# Substitutions in a minibinder against a DUF2188 protein

Binding a surface that mixes charges with aromatic and aliphatic groups poses a chemical problem: nonpolar atoms gain from burial, while charged atoms need compensation for the water they lose. The DUF2188 domain-containing protein from Alkalibacterium putridalgicola presented such a surface, spread across helix, strands and loops, to a helical minibinder of 92 residues. All structures and binding outcomes here were computed, and none was measured.

Target sequence: MTPADNNRGNYFEKRAGTDDARYHVVTGEDARWEVKKEGEREAIFETNDKDEAIEEASKRAEEAETKVIVHGQDGQIEDQIEFDQ

Starting binder sequence: SKEEKVKIYRKAYSIYLKIATPEVRKLLDERGASKKKKSELISFVIILAVDNLDYSIEEKEKNGEDYSVEKLVEDFPEFFPYLLKEIIKRLQ

Each step modified the working design, meaning the best so far, and was compared with it. Substitutions always refer to the binder.

## Step 1: V6->R/S39->A/E58->D

V6 had no stable target contact, S39 grazed the target's G28 and E29, and E58 formed salt bridges with its K14 and R15. The variant scored far below the working design and could not be confidently placed. A shorter acid may have reached those partners less well, though no substitution was tested alone.

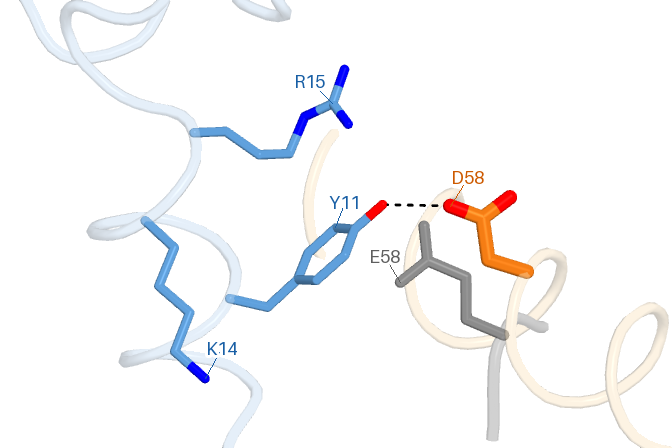
E58->D near target Y11, K14 and R15, with the old side chain gray, the new one orange and target residues blue. Only one of the repeated predictions is pictured each time, with dashes for its possible hydrogen bonds; the text counts only contacts that most of the models share.

## Step 2: R10->D/Y13->I/L48->D

R10 brushed target residues 77 to 79, Y13 lay against target Q76 and I77, and L48 met target F12. Predicted binding was sharply reduced, with no reliable pose. Putting a carboxylate against a phenyl ring was one plausible cost.

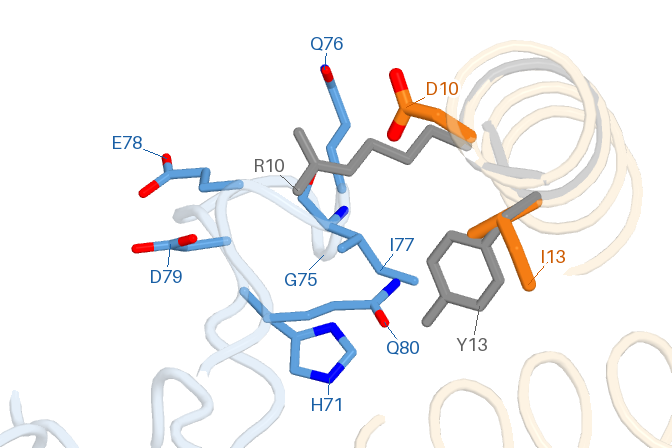
Y13->I and R10->D overlaid on the earlier pose, near target Q76, I77, E78 and D79.

## Step 3: S39->A/D51->M/N52->Q

S39 skimmed target G28 and E29, and N52 skimmed target F12. D51 contacted the target's Y11 and F12 and paired with its R15 and R22, close to the like-charged E38. This combination was a much poorer predicted binder. On the target, A39 met E29, M51 met F12, R15 and E38, and Q52 hydrogen-bonded to R8. However, the pose shifted and binder I46 lost target G75, perhaps outweighing those gains.

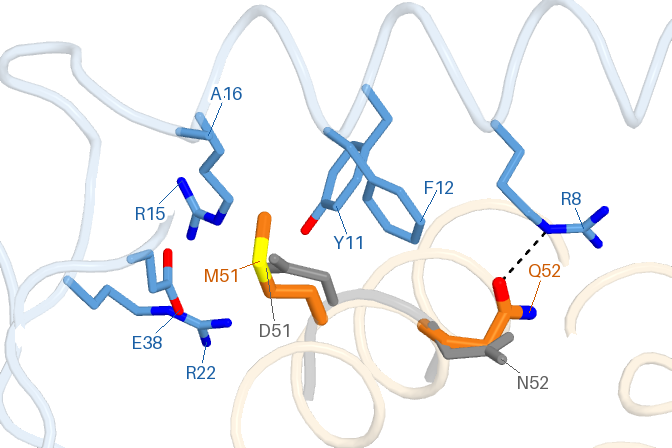
D51->M and N52->Q near target R8, F12, R15, R22 and E38.

## Step 4: R10->A/L48->F/D51->A

R10 lightly touched the target's I77 region, L48 contacted its F12, and D51 bridged its R15 and R22. The changes were computed to be highly unfavorable, leaving the binding mode uncertain. Alanine may have removed ion pairs without supplying much packing in return.

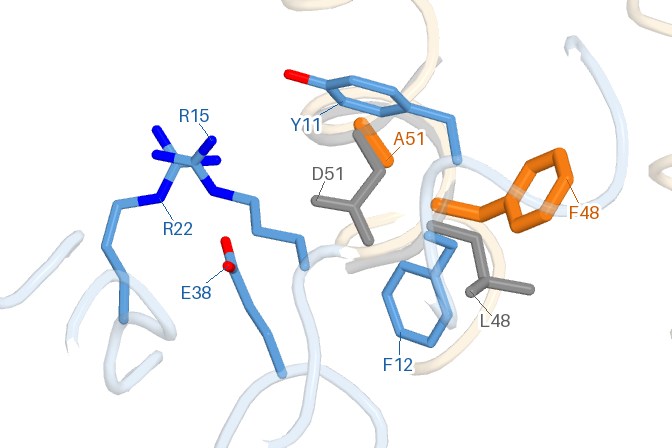
D51->A and L48->F near target F12, R15 and R22.

## Step 5: Y9->I/L17->Y/Y55->M

Y9 rested on target I77 and L17 on target G75. Y55 covered the target's N7, R8 and Y11 and hydrogen-bonded to the N7 backbone. The set was predicted to be severely damaging, and no dependable complex emerged. Losing two broad aromatic faces could have been responsible.

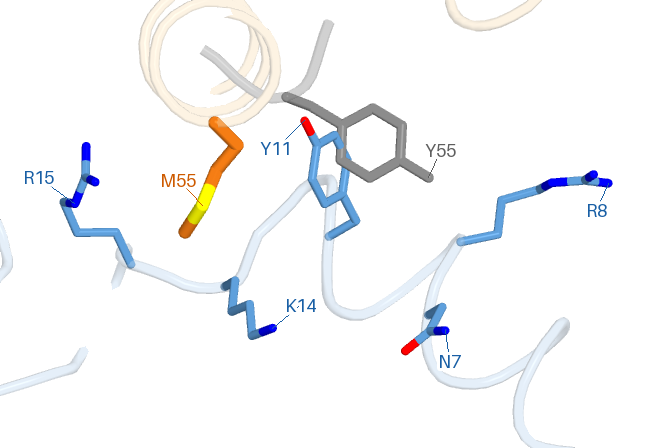
Y55->M near target N7, R8 and Y11.

## Step 6: K36->E/I47->N/L48->A

Binder K36 contacted target E29, I47 lay on the target's H24 and K36, and L48 touched its F12. The result scored well below the working design and lacked a trustworthy pose. Likely liabilities included an acid facing an acid and less nonpolar surface on helix 2.

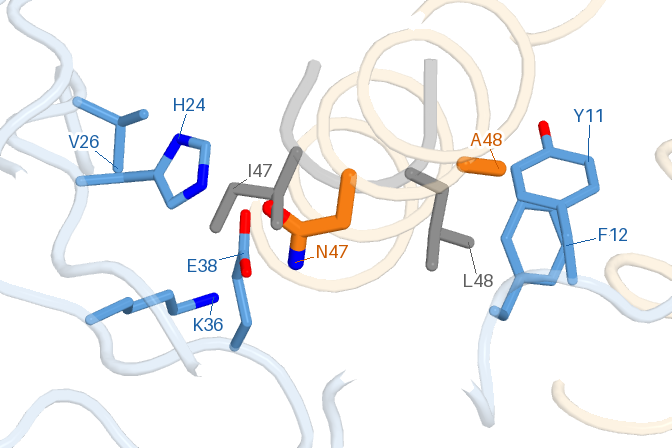
I47->N and L48->A overlaid on the earlier pose, near target F12, H24 and K36.

## Step 7: I46->L/Y55->F/E78->D

I46 sat against target H71 and G75, Y55 covered target N7, R8 and Y11, and binder E78 paired with target R8. Predicted binding was improved, and this variant became the working design.

L46 additionally reached target V26, while F55 kept the ring's packing without the backbone hydrogen bond. D78 only grazed target D5 and R8, but binder N52 gained a hydrogen bond to R8. Binder E58 lost its salt bridge to target R15. Better nonpolar fit may have offset the lost polar contacts, though credit belonged to the trio.

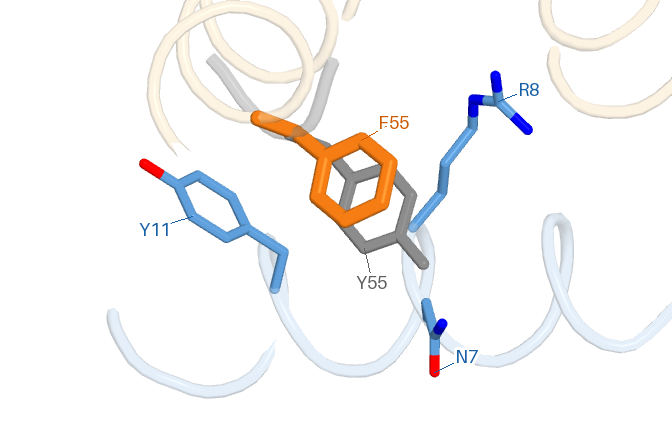
Y55->F near target N7, R8 and Y11.

## Step 8: R10->E/L17->F/K36->R

R10 now hydrogen-bonded to the backbone of target E78, L17 met target G75, and binder K36 brushed target E29. A far poorer predicted binder resulted. E10 contacted target I77, F17 met target D74 and G75, and R36 grazed target E46. Binder F79 gained contact with target R8, while N52 lost its hydrogen bond there. Reversing a charge beside the target's acidic strand may have hurt.

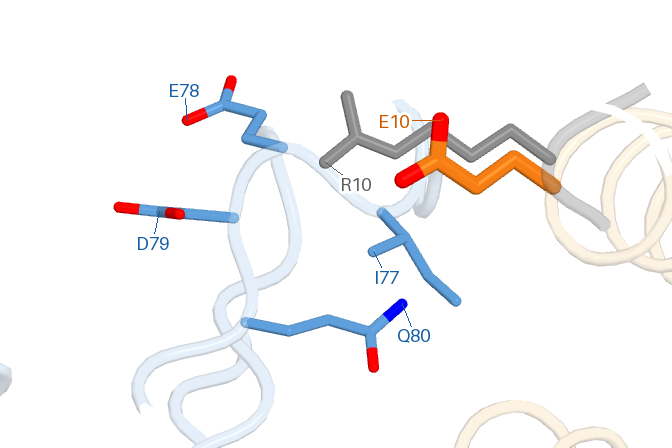
R10->E near target I77, E78, D79 and Q80.

## Step 9: K36->H/L48->K/K85->F

Binder K36 lightly touched target E29, L48 leaned on target F12, and K85 had no persistent partner. Predicted binding fell steeply, and the placement was unreliable. Lysine at 48 probably suited the nonpolar contact poorly.

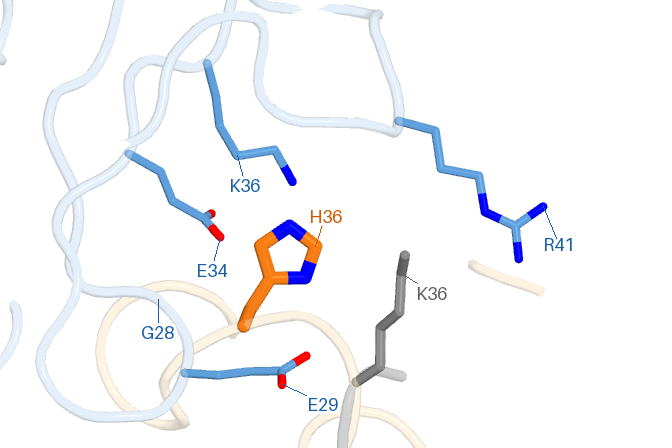
K36->H overlaid on the earlier pose, near target G28 and E29.

## Step 10: L17->A/L46->I/D51->N

L17 and L46 both touched target G75, with L46 also reaching V26 and H71, while D51 paired with target R15 and R22. The variant scored far lower, without a credible pose. Trimming residue 17 and trading ion pairs for an amide may both have contributed.

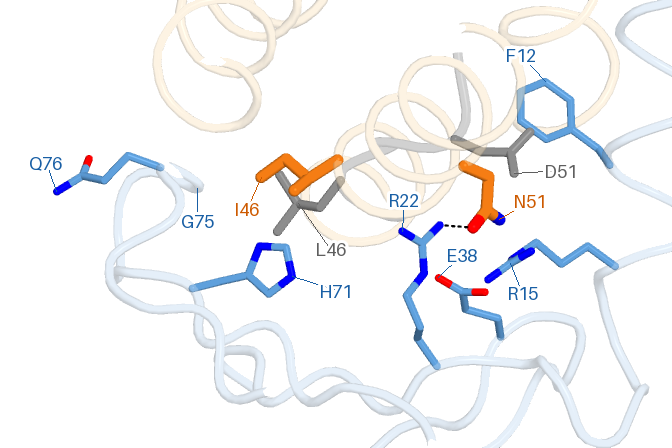
D51->N and L46->I near target R15, R22, H71 and G75.

## Step 11: V50->L/D51->Q/D54->G

V50 contacted target H24 and I69. D51 and D54 both touched target Y11 and paired with R22, and D51 also paired with R15. These substitutions were predicted to be very damaging, and docking was uncertain. They removed both acids facing target R22, and glycine may have loosened the helix.

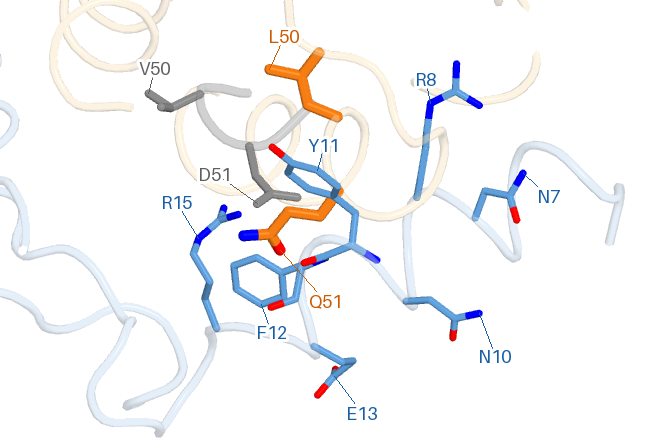
D51->Q and V50->L overlaid on the earlier pose, with target Y11, F12 and R15.

## Step 12: L17->G/E40->L/F44->L

L17 lay on target G75, E40 skimmed the target's K36 and R41, and F44 met its F12. The outcome was computed to be strongly unfavorable, with no well-defined complex. Smaller side chains at 17 and 44 could have left gaps.

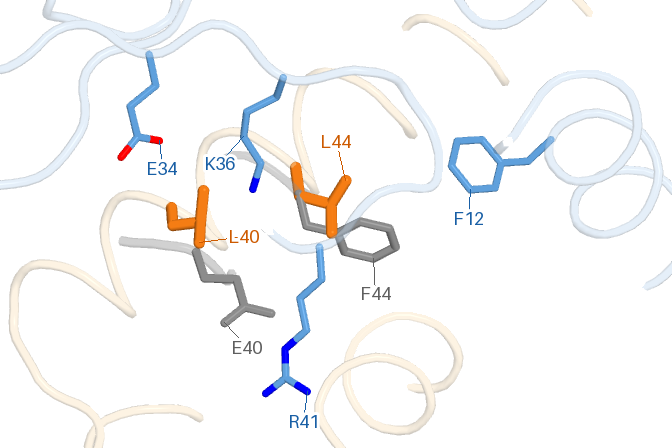
E40->L and F44->L overlaid on the earlier pose, near target F12, K36 and R41.

## Step 13: K37->L/F55->Y/K85->R

K37 sat near the like-charged target R41, F55 covered target N7, R8 and Y11, and K85 made no lasting contact. Predicted binding was greatly reduced, and no pose was convincing. The contacts did not explain this, since tyrosine at 55 had been accommodated in the starting design.

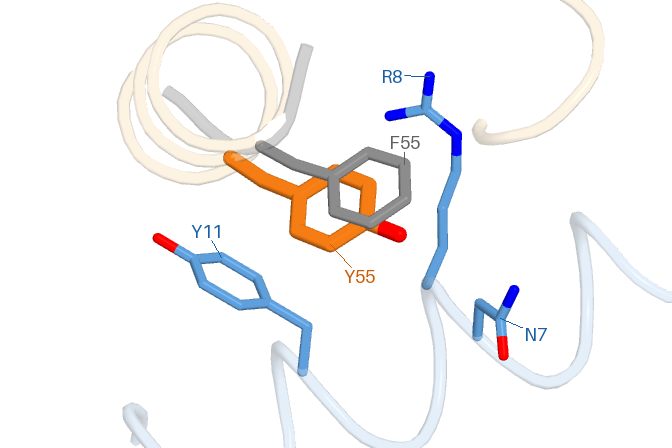
F55->Y near target N7, R8 and Y11.

## Step 14: R10->H/S39->R/V50->E

R10 bonded to target E78's backbone, S39 grazed target G28 and E29, and V50 contacted target H24 and I69. This was a much worse predicted binder, with an unresolved placement. Burying glutamate where valine had fitted was a plausible penalty.

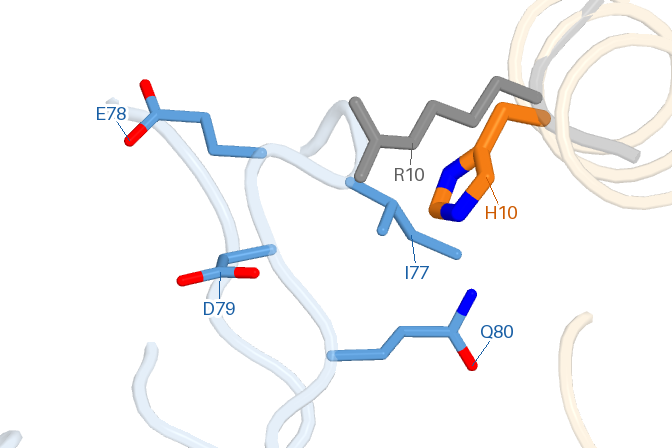
R10->H overlaid on the earlier pose, near target I77, E78 and D79.

## Step 15: Y9->F/D51->M/E58->D

Y9 rested on target I77, D51 contacted target Y11 and F12 and paired with R15 and R22, and E58 hydrogen-bonded to target Y11. The variant scored above the working design and replaced it.

F9 and D58 preserved their predecessors' contacts, while M51 lay against target F12, R15 and E38. Binder K2 gained a salt bridge with target E82, and binder S43 gained packing against target V26 and a hydrogen bond to target K36. Methionine's flexible, nonpolar chain may have compensated for the lost ion pairs. Yet D51->M and E58->D had appeared in steps 3 and 1, so their predicted value seemed to depend on the accompanying residues.

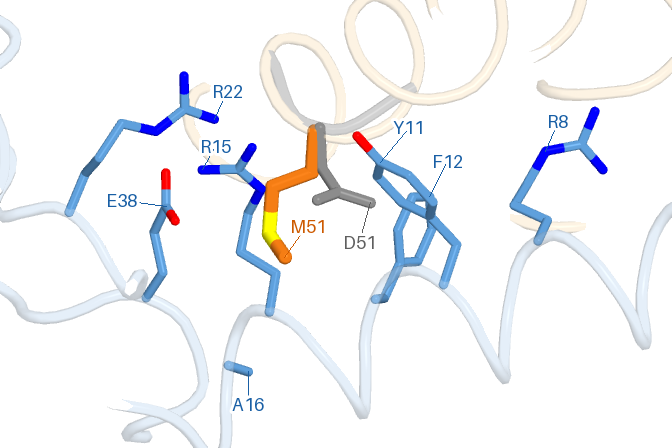
D51->M near target F12, R15, R22 and E38.

## Step 16: K35->R/I47->Q/F55->Q

K35 paired with target D30, I47 contacted the target's H24, K36 and E38, and F55 covered its N7, R8 and Y11. Predicted binding dropped markedly, with no secure pose. Two polar amides probably made poor replacements for nonpolar packing surfaces.

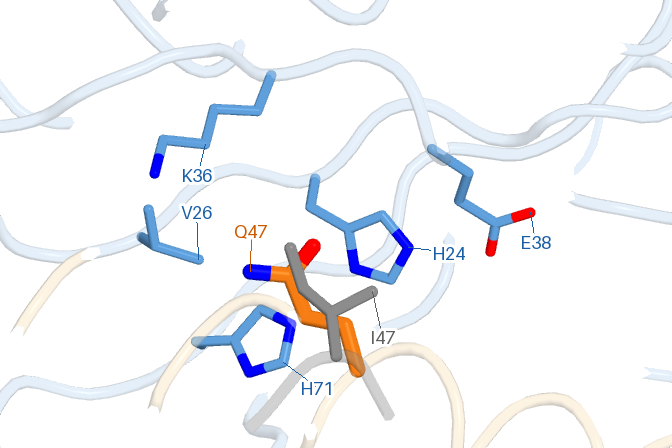
I47->Q near target H24, K36 and E38.

## The final design

The step 15 variant was best overall, carrying Y9->F/I46->L/D51->M/Y55->F/E58->D/E78->D. It was a far better predicted binder than the start, with a confidently modelled interface.

Final binder sequence: SKEEKVKIFRKAYSIYLKIATPEVRKLLDERGASKKKKSELISFVLILAVMNLDFSIDEKEKNGEDYSVEKLVEDFPDFFPYLLKEIIKRLQ

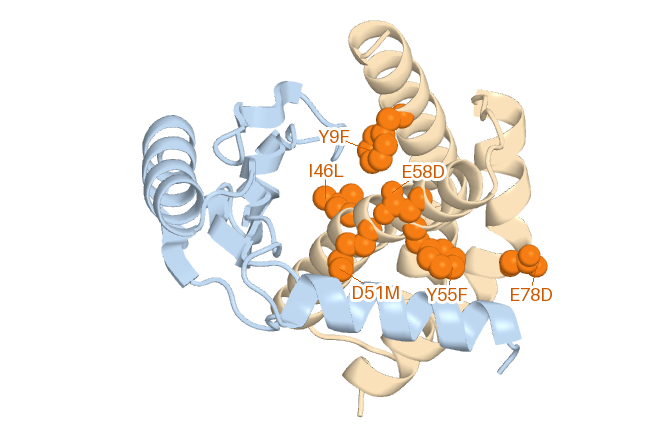
The final complex, with the target pale blue, the binder pale orange and side chains differing from the start as orange spheres.

## What the predictions favor

Because substitutions came in groups, these preferences remain inferences. The predictions favor a largely nonpolar face on binder helix 2: leucine at 46 against target G75, aliphatic residues at 47 and 50 against target H24, leucine at 48 and methionine at 51 against target F12, and phenylalanine at 55 over target N7, R8 and Y11. On the binder's flanking helices, they favor aromatics at 9 and 13 against target I77, leucine at 17 beside target G75, and aromatics at 79 and 82 against target R8.

Complementary polar partners complete the modelled interface: binder K2 with target E82, K35 with target D30, S43 with target K36, D54 with target R22, D58 with target Y11, and N52 and D75 with target R8.

The predictions argue against charges or amides at binder positions 47, 48 and 50, very small residues at 17, an acid at 10, and loss of the ring at 55.